# A nanobody against dephospho-CoA kinase, mutant by mutant

The starting design is a 117-residue nanobody modelled against two helical stretches and the adjoining loops of the GTP-dependent dephospho-CoA kinase from *Hyperthermus butylicus*.

Target sequence: MYHLFHSRLCLPQGLRSLLAQRMPAAKLLPNDSAVAAYARHRRVVAVGDRVSETLIRHGVKPWVMVFDCVEARRDKTCPSIPEGYAILRTRNERSTVEPGAVEVIRKALRQGHTVVRVDGEEDLLALPALLYGDVGSVVLYGLPGKGVVAAAVNREAKLLAMRVLEFFEPC

Starting nanobody: QLQLVESGGGLVQAGGSMRLSCAASGFSIDNAAGWHRQAPGKQRELVAKIIGDSTYYDDSVKGRFTISRDNTKNTVYLQMNSLKVEDTAVYYCAALVVGGGELRYYWGQGTQVTVSS

A model of the two together, with the target as the first chain:
């Protein structure tokens, strides 16, 4: 397991279409109200700008939020960061899972009430969030054209995340 | 009924060749598939993978092993040439596929390959 992140992992081109599919036994949440209702009584790791913004707008405070929204005044849709949250920063280039980003995700998951600001692209970081998340928590992430996926963190989800990452390439 | 079944293993002399097959039932094996192996007392390790038209090999088998796919037979192959005693292991086929709009991972029961000197 821990050997996966000795180097940066690159997503092979043909694998991205598979990763556009929902994790097994995950719920597909079709709208913002469903997302907020699902998240309200759960420990949530939110991956992505849009899902994070939806939760905050509906008064739901995730355990961890991971997003790439640049605070520079070009993007007013950035999620508001709740008072008392720690902010961690990391780089994660497009189509990669960087070892440094994984370590930041692990730290955020341990401490909670933490935003991870990503320079680059954050969507593949849902995989380390599933792999290292606490059993009983939920990872929320977007599927383009389909809605928000709620993937429960359990032994099966952790094994699947590991197996998916094994199809990535060191780069 | 959804499964991967490996076949083609057995005993072979060092320097010999062997072809493993992995047949999929109940789903199409048309995107990401691979072979792993596990020697006694060791962890499973990736041997080769095929994703779309691209192939990837562990350094220990490059130039000796070839992964291929026949979509008409719904089967993935591992051609193993110039076999060495250290290639002795149980070989497992694995696939990432889409089923019912979901990402799914399948893993076979394994087939034993034994290389004798």
């Amino acid at each position: 397991m821990y050997h996966l992140f000795h180097s940066r992992l690159c997503l092979p081109q043909g694998l991205r279409s598979l990763l556009a599919q929902r994790m097994p036994a995950a719920k597909l949440l079709p709208n913002d109200s469903a997302v907020a209702a699902y998240a309200r009584h759960r420990r949530v790791v939110a991956v992505g700008d849009r899902v994070s913004e939806t939760l905050i707008r509906h008064g739901v405070k995730p355990w961890v939020m991971v997003f790439d929204c640049v605070e520079a005044r070009r993007d007013k849709t950035c999620p508001s960061i709740p008072e008392g949250y720690a902010i961690l920063r990391t780089r994660n280039e497009r189509s990669t899972v960087e070892p440094g980003a994984v370590e930041v995700i692990r730290k955020a998951l341990r401490q909670g009430h933490t935003v991870v600001r990503v320079d680059g692209e954050e969507d593949l970081l849902a995989l380390p969030a599933l792999l290292y998340g606490d059993v009983g928590s939920v990872v929320l992430y977007g599927l383009p054209g389909k809605g928000v996926v709620a993937a429960a963190v359990n032994r099966e989800a952790k094994l699947l995340a590991m197996r998916v990452l094994e199809f990535f390439e060191p780069c | 009924q959804l499964q991967l079944v490996e076949s083609g293993g057995g005993l072979v002399q060092a320097g010999g060749s062997m072809r493993l097959s992995c047949a999929a039932s109940g789903f199409s094996i048309d995107n990401a598939a691979g072979w792993h192996r596990q020697a006694p007392g060791k962890q499973r390790e990736l041997v080769a993978k095929i994703i779309g038209d691209s192939t990837y090999y562990d350094d220990s088998v490059k130039g000796r092993f070839t992964i291929s796919r026949d979509n008409t037979k719904n089967t993935v192959y591992l051609q193993m040439n110039s076999l060495k005693v250290e290639d002795t292991a149980v070989y497992y086929c694995a696939a990432l596929v889409v089923g019912g709009g979901e990402l799914r991972y399948y893993w076979g029961q394994g087939t034993q390959v034994t290389v004798s000197s």

The binder's Ala32, Lys49, Ile51 and Leu96 gather around target Phe167, and Lys49 also hydrogen-bonds to the backbone there. Binder Asn31 and Leu103 lean on target Leu18, while CDR3 makes a backbone hydrogen bond and a salt bridge with target Arg22. Numbering runs sequentially along each chain and follows no antibody scheme.

Every structure and outcome here is a prediction, and nothing has been measured. Each mutant is built on the best design so far and compared with it.

## Gly34→Tyr

Gly34, in CDR1, only grazes target Phe167. Tyrosine here is predicted to be deleterious. Its ring reaches Phe167, but binder Lys49 loses its hydrogen bond to that residue's backbone and Asn31 leaves target Leu18. The added bulk probably shifts its neighbours.

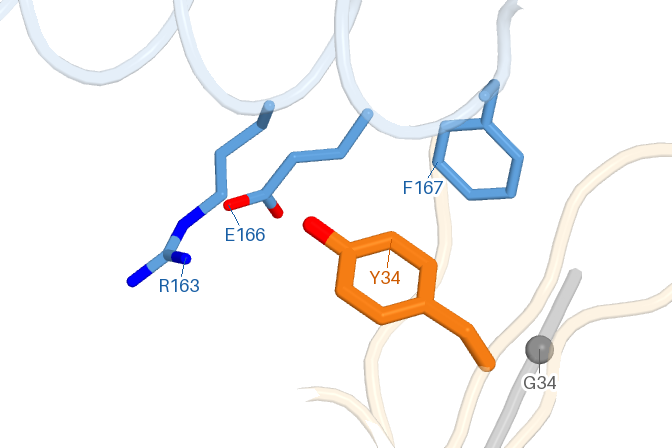
Gly34→Tyr near target Arg163, Glu166 and Phe167, with the old residue in gray, the new one in orange and the target in blue. In every panel, a dashed line is a polar contact in that particular model; the text counts only contacts that most of the models share.

## Tyr105→Phe

Tyr105, in CDR3, lies against target Leu160 and Arg163. The phenylalanine mutant outperforms the start in silico and is carried forward. The ring now contacts target Arg163 and Phe167, and binder Arg44 no longer sits near the like-charged Arg163. Shedding the hydroxyl may help the ring settle against the hydrophobic patch.

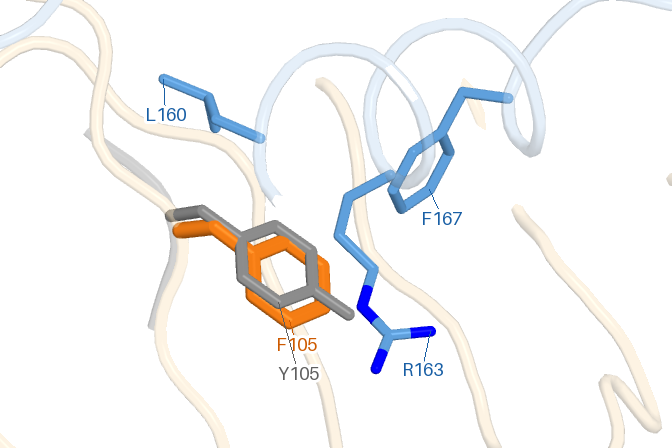
Tyr105→Phe beside target Leu160, Arg163 and Phe167.

## Asn31→Thr, Ala32→Val and Phe105→Tyr

Asn31 touches target Leu18 and hydrogen-bonds to the backbone of target Gly14. Ala32 meets target Phe167, as does Phe105, which also covers Arg163. The combination underperforms in silico. Val32 gains Leu18, but Thr31 hardly reaches it and lacks the hydrogen bond, while Tyr105 loses Phe167. No single replacement can be blamed.

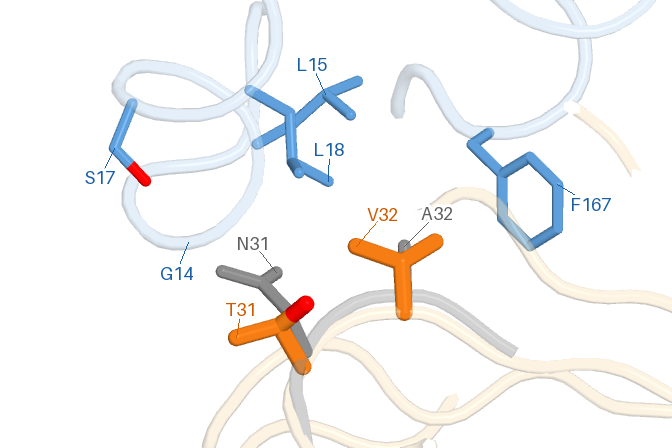
Ala32→Val and Asn31→Thr near target Gly14, Leu18 and Phe167.

## Ala32→Val, Ala33→Ser and Val97→Ala

Ala32 rests on target Phe167, Ala33 brushes it, and Val97 just reaches target Leu18. Together the replacements are predicted to be deleterious. Val32 adds target Leu15 and Leu18, Ser33 stays marginal, and Ala97 has no lasting contact. Binder Lys49 loses its hydrogen bond to the backbone of target Phe168, which may contribute.

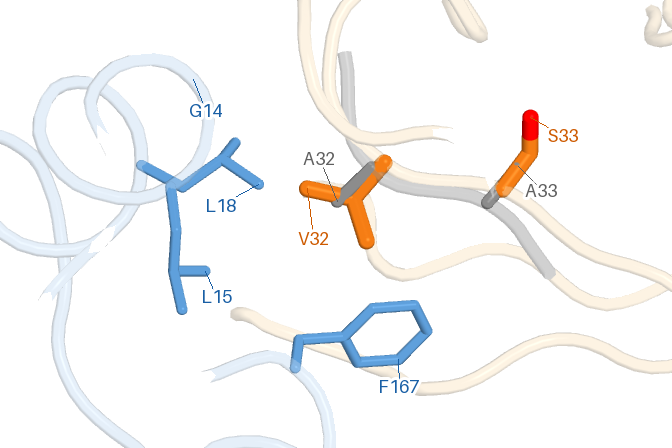
Ala32→Val and Ala33→Ser near target Leu15, Leu18 and Phe167.

## Lys49→Met, Glu102→Val and Leu103→Ile

Lys49 lies on target Phe167 and hydrogen-bonds to the backbone on either side. Glu102 touches target Pro24, and Leu103 contacts target Leu18 and the Arg22 backbone. This mutant underperforms severely in silico. No reliable pose emerges, so its contacts cannot be read. Methionine cannot make lysine's hydrogen bonds, a plausible cost, but two β-branched residues could also disturb CDR3.

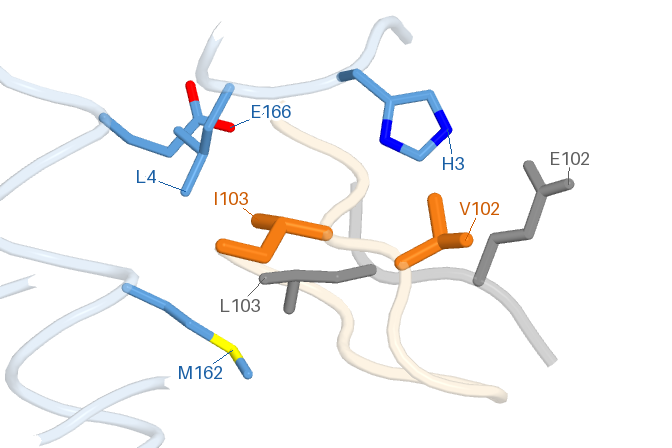
Leu103→Ile and Glu102→Val, with the old binder superposed on the new pose, near target His3, Leu4, Met162 and Glu166.

## Leu96→Phe

Leu96, in CDR3, touches target Val164 and Phe167. Phenylalanine is predicted to be beneficial and joins Phe105 in the best design so far. It keeps both contacts and adds target Leu18, Leu160 and Arg163, apparently filling space between the helices. Binder Leu46 also meets target Glu166 and Phe167, and Lys49 gains a salt bridge to target Glu169.

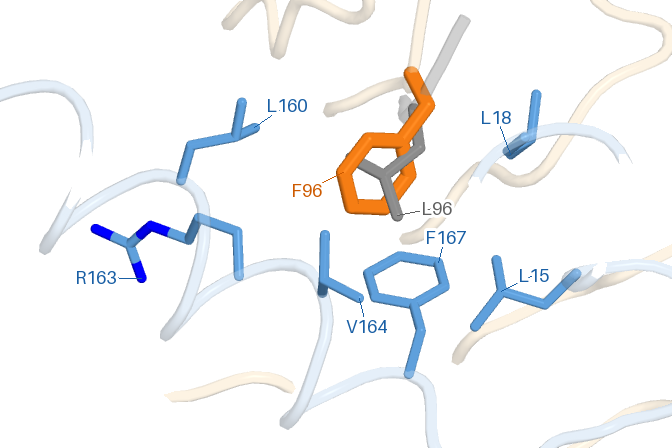
Leu96→Phe among target Leu18, Leu160, Arg163, Val164 and Phe167.

## Ala32→Val alongside Phe96

Ala32 still contacts only target Phe167. Valine on its own underperforms in silico. It reaches target Leu15 and Leu18, but binder Ile51 and Asn31 lose those respective contacts, and the Lys49 salt bridge goes. Valine seems to gain contacts at its neighbours' expense.

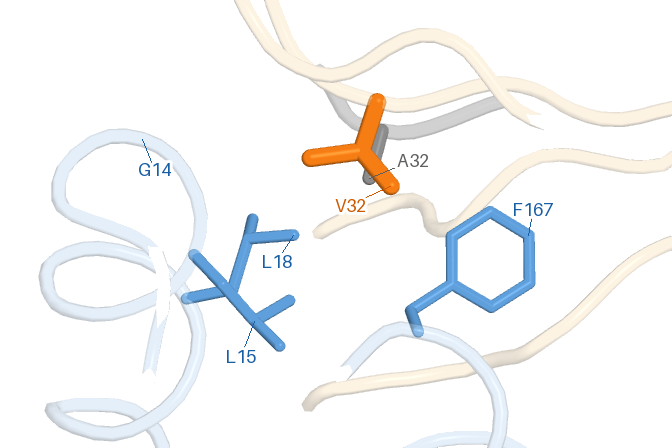
Ala32→Val near target Leu15, Leu18 and Phe167.

## Phe105→Glu

Phe105 lies across target Arg163 and Phe167. Glutamate is predicted to be deleterious. It forms a salt bridge with Arg163 but gives up Phe167, and binder Arg44 again approaches Arg163. The charge pair probably cannot repay the lost aromatic packing.

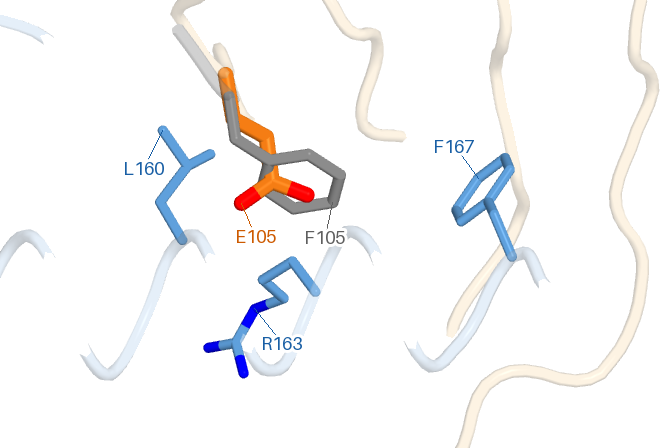
Phe105→Glu beside target Leu160, Arg163 and Phe167.

## Phe96→Tyr

Phe96 is surrounded by target Leu18, Leu160, Arg163, Val164 and Phe167. Adding a hydroxyl is predicted to be strongly deleterious, and the nanobody can no longer be placed with confidence. The likely difficulty is fitting a polar group into a snug, largely nonpolar site.

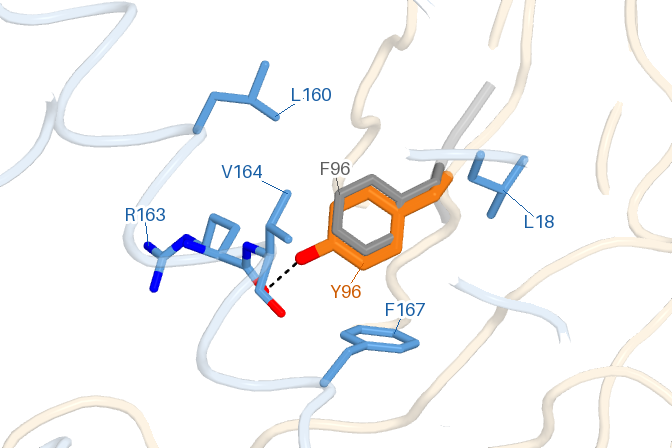
Phe96→Tyr with target Leu18, Leu160, Arg163, Val164 and Phe167.

## Ala32→Met, Ile51→Asn and Tyr56→Val

Ala32 touches target Phe167. In CDR2, Ile51 spans target Pro12, Gly14, Leu15 and Phe167, and Tyr56 rests on target Glu169. The mutant underperforms by a wide margin in silico. Met32 turns to target Gly14, Leu15 and Leu18, Asn51 keeps Pro12 and hydrogen-bonds to the target's Gln13 backbone, and Val56 makes only glancing contact. Positions 32 and 51 both abandon Phe167, which may explain much of the loss.

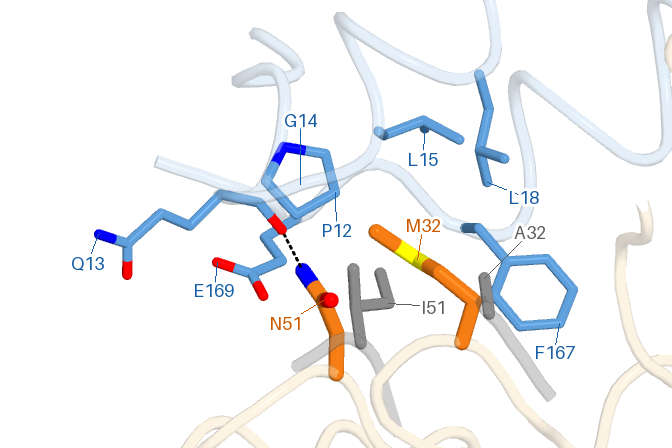
Ala32→Met and Ile51→Asn near target Pro12, Gln13, Leu18 and Phe167.

## Leu103→Thr

Leu103 leans on target Leu18 and pairs its backbone with that of target Arg22. Threonine is predicted to be highly deleterious. Both contacts survive, and a hydrogen bond to the Leu18 backbone appears, so the local contacts do not explain the drop. Elsewhere, binder Lys49 loses polar links to target Phe167 and Glu169, perhaps reflecting a wider shift.

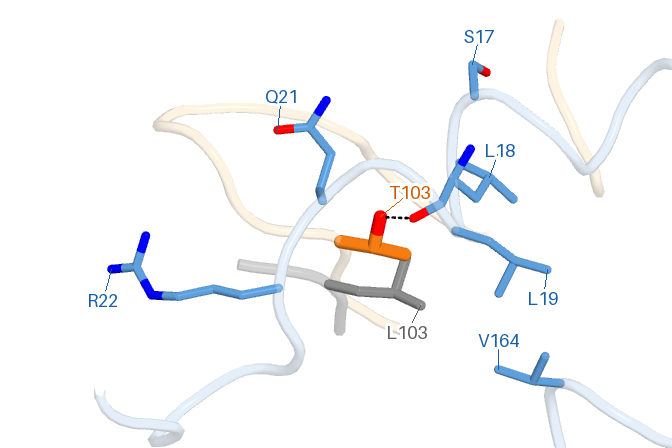
Leu103→Thr near target Leu18, Gln21, Arg22 and Val164.

## Gly100→Arg

Gly100, in CDR3, hydrogen-bonds through its backbone to target Arg22. Arginine is predicted to be neutral, and this mutant is set aside. The same bond persists, which suggests that the side chain matters little here.

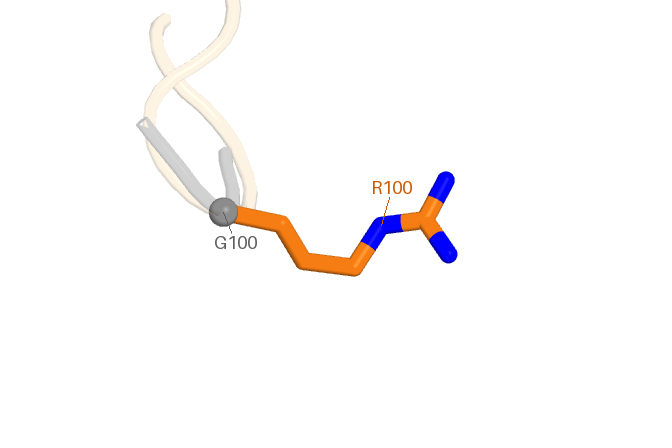
Gly100→Arg, with no target residue near enough to draw.

## Ile51→Tyr, Phe96→Trp and Phe105→Glu

All three original residues touch target Phe167, with Ile51 also reaching target Pro12 and both rings meeting target Arg163. The mutant underperforms heavily in silico and yields no trustworthy pose. Glu105 is already unfavourable alone. The larger side chains at 51 and 96 may add crowding, though their effects cannot be separated.

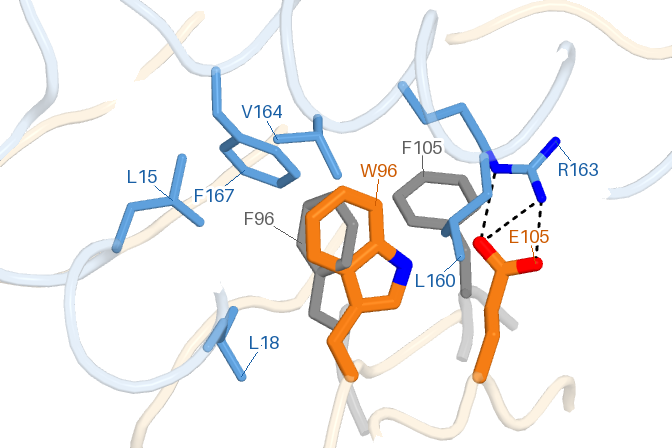
Phe96→Trp and Phe105→Glu with target Leu18, Arg163, Val164 and Phe167.

## Ile51→Leu

Ile51 bridges target Pro12, Gly14, Leu15 and Phe167. Its isomer leucine is predicted to be strongly deleterious. Only the Pro12 and Phe167 contacts remain, and binder Leu46 comes away from target Glu166 and Phe167. With size and hydrophobicity essentially unchanged, the branching pattern is probably what matters.

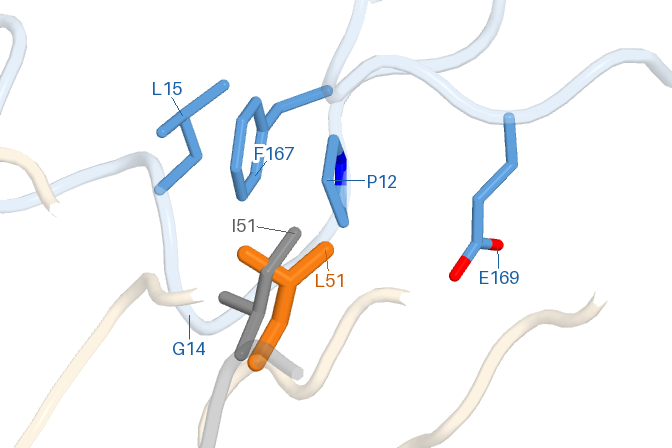
Ile51→Leu near target Pro12, Gly14, Leu15 and Phe167.

## Tyr56→Ser, Gly99→Ile and Gly100→Arg

Tyr56 rests on target Glu169, Gly99 has no persistent contact, and the Gly100 backbone bonds to target Arg22. This mutant outperforms the best design so far in silico, and all three replacements are kept. Ser56 hydrogen-bonds to Glu169, Ile99 finds no steady partner, and Arg100 retains the backbone bond. Replacing two glycines might stiffen CDR3, but the contacts do not identify the source of the gain.

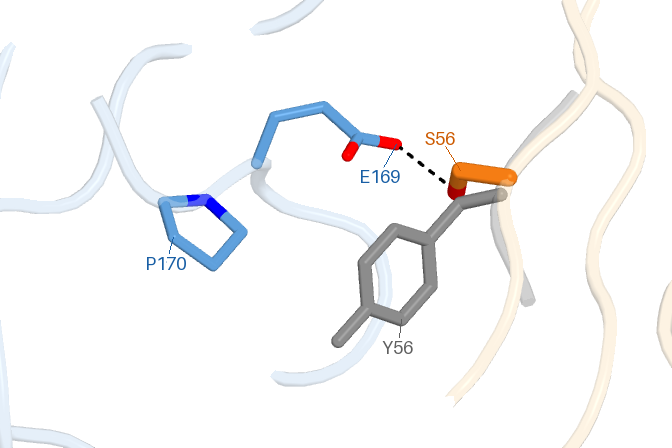
Tyr56→Ser beside target Glu169 and Pro170.

## Ser28→Thr, Ser56→Tyr and Phe105→Tyr

Ser28 makes no regular target contact, Ser56 bonds to target Glu169, and Phe105 covers target Arg163 and Phe167. The set is predicted to be neutral and is not adopted. Thr28 remains uninvolved, and Tyr56 lies against Glu169. Tyr105 keeps Phe167 this time, which may be why it is tolerated.

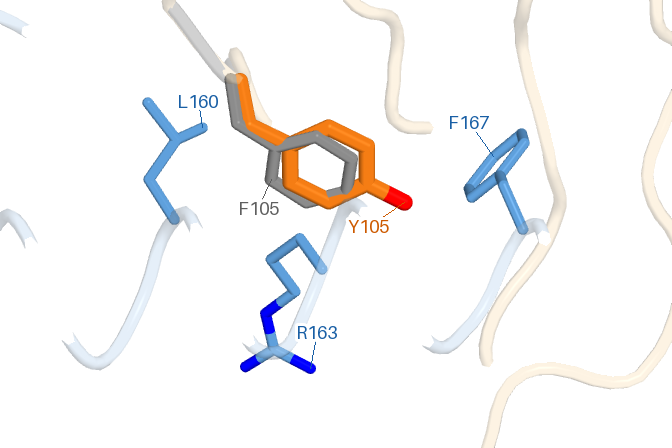
Phe105→Tyr beside target Leu160, Arg163 and Phe167.

## Ala32→Val alongside Ser56, Ile99 and Arg100

In this background, too, Ala32 sits on target Phe167. Valine underperforms slightly in silico. It again adds target Leu15 and Leu18 while binder Asn31 loses Leu18, consistent with mild crowding.

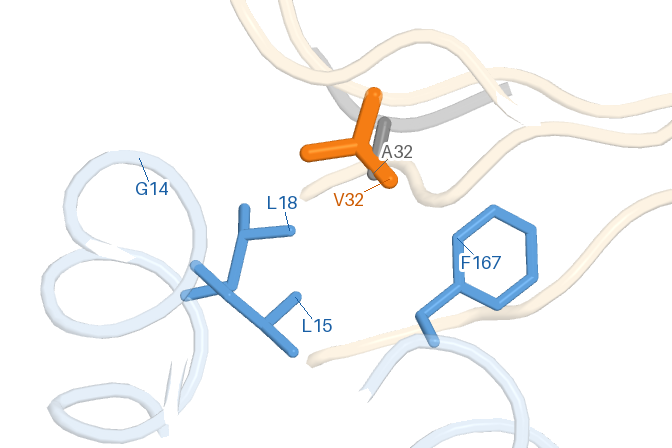
Ala32→Val with target Gly14, Leu15, Leu18 and Phe167.

## Ser56→Tyr

Ser56 hydrogen-bonds to target Glu169. Restoring tyrosine alone is predicted to be neutral, so serine stays. Tyr56 loses the bond and merely skims target Pro170. The earlier three-residue gain therefore probably owes more to the CDR3 replacements, although Ile99 has not been tested alone.

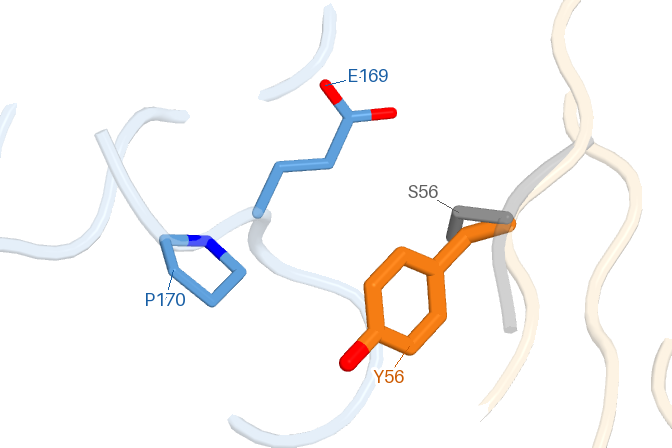
Ser56→Tyr beside target Glu169 and Pro170.

## Ala32→Val, Ser56→Tyr and Phe105→Tyr

Ala32 touches target Phe167, Ser56 bonds to target Glu169, and Phe105 spans target Arg163 and Phe167. The combination comes out about level in silico and is not kept. Val32 adds target Leu15 and Leu18, and both tyrosines contact their predecessors' partners. New contacts between binder Gln43 and target Tyr2 might offset valine's usual cost.

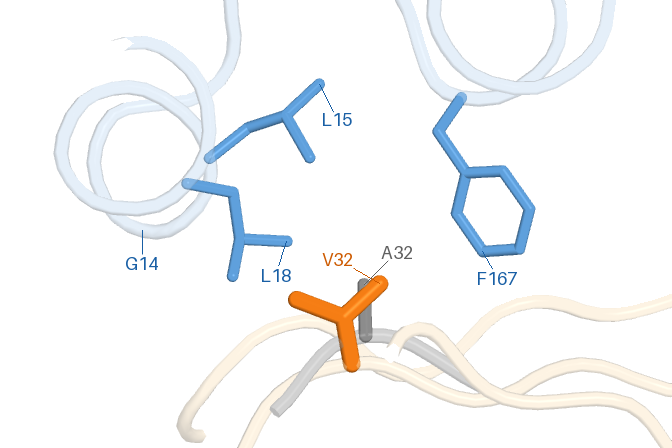
Ala32→Val near target Gly14, Leu15, Leu18 and Phe167.

## The resulting design

The best design overall carries Tyr56→Ser, Leu96→Phe, Gly99→Ile, Gly100→Arg and Tyr105→Phe. It far outperforms the start in silico, and its interface is predicted with confidence.

Final nanobody: QLQLVESGGGLVQAGGSMRLSCAASGFSIDNAAGWHRQAPGKQRELVAKIIGDSTSYDDSVKGRFTISRDNTKNTVYLQMNSLKVEDTAVYYCAAFVVIRGELRFYWGQGTQVTVSS

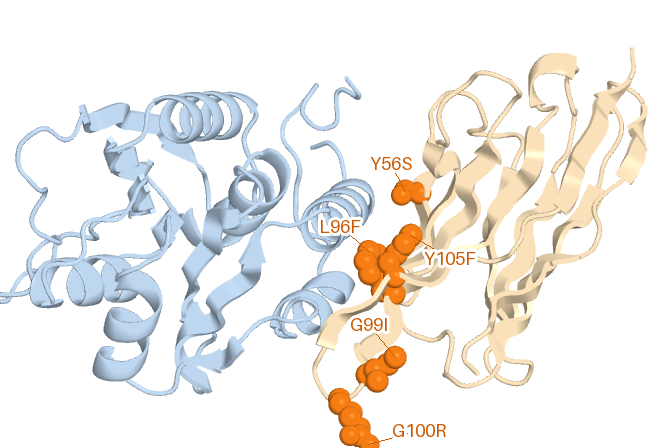
The final complex, with the target in pale blue, the binder in pale orange and side chains that differ from the start as orange spheres.

## What this target wants from a binder

The predictions favour closely fitted hydrophobic packing around target Phe167 and Leu18. On the binder, that means phenylalanine at 96 to span the helices, isoleucine at 51, a small alanine at 32 and leucine at 103. Position 105 does best with an aromatic ring, preferably phenylalanine, though tyrosine is tolerated in some combinations.

Around this core, the favoured models keep binder Lys49 hydrogen-bonded to the target backbone from Glu166 to Phe168, and the CDR3 backbone paired with target Arg22. The edges are more permissive: binder position 56 accepts serine or tyrosine, and replacing the glycines at 99 and 100 together may help.

The predictions disfavour polar replacements at 96 and 103, glutamate at 105, leucine at 51 and extra bulk at 32 or 34. In these models, a new hydrogen bond or salt bridge seldom makes up for disturbing the hydrophobic fit.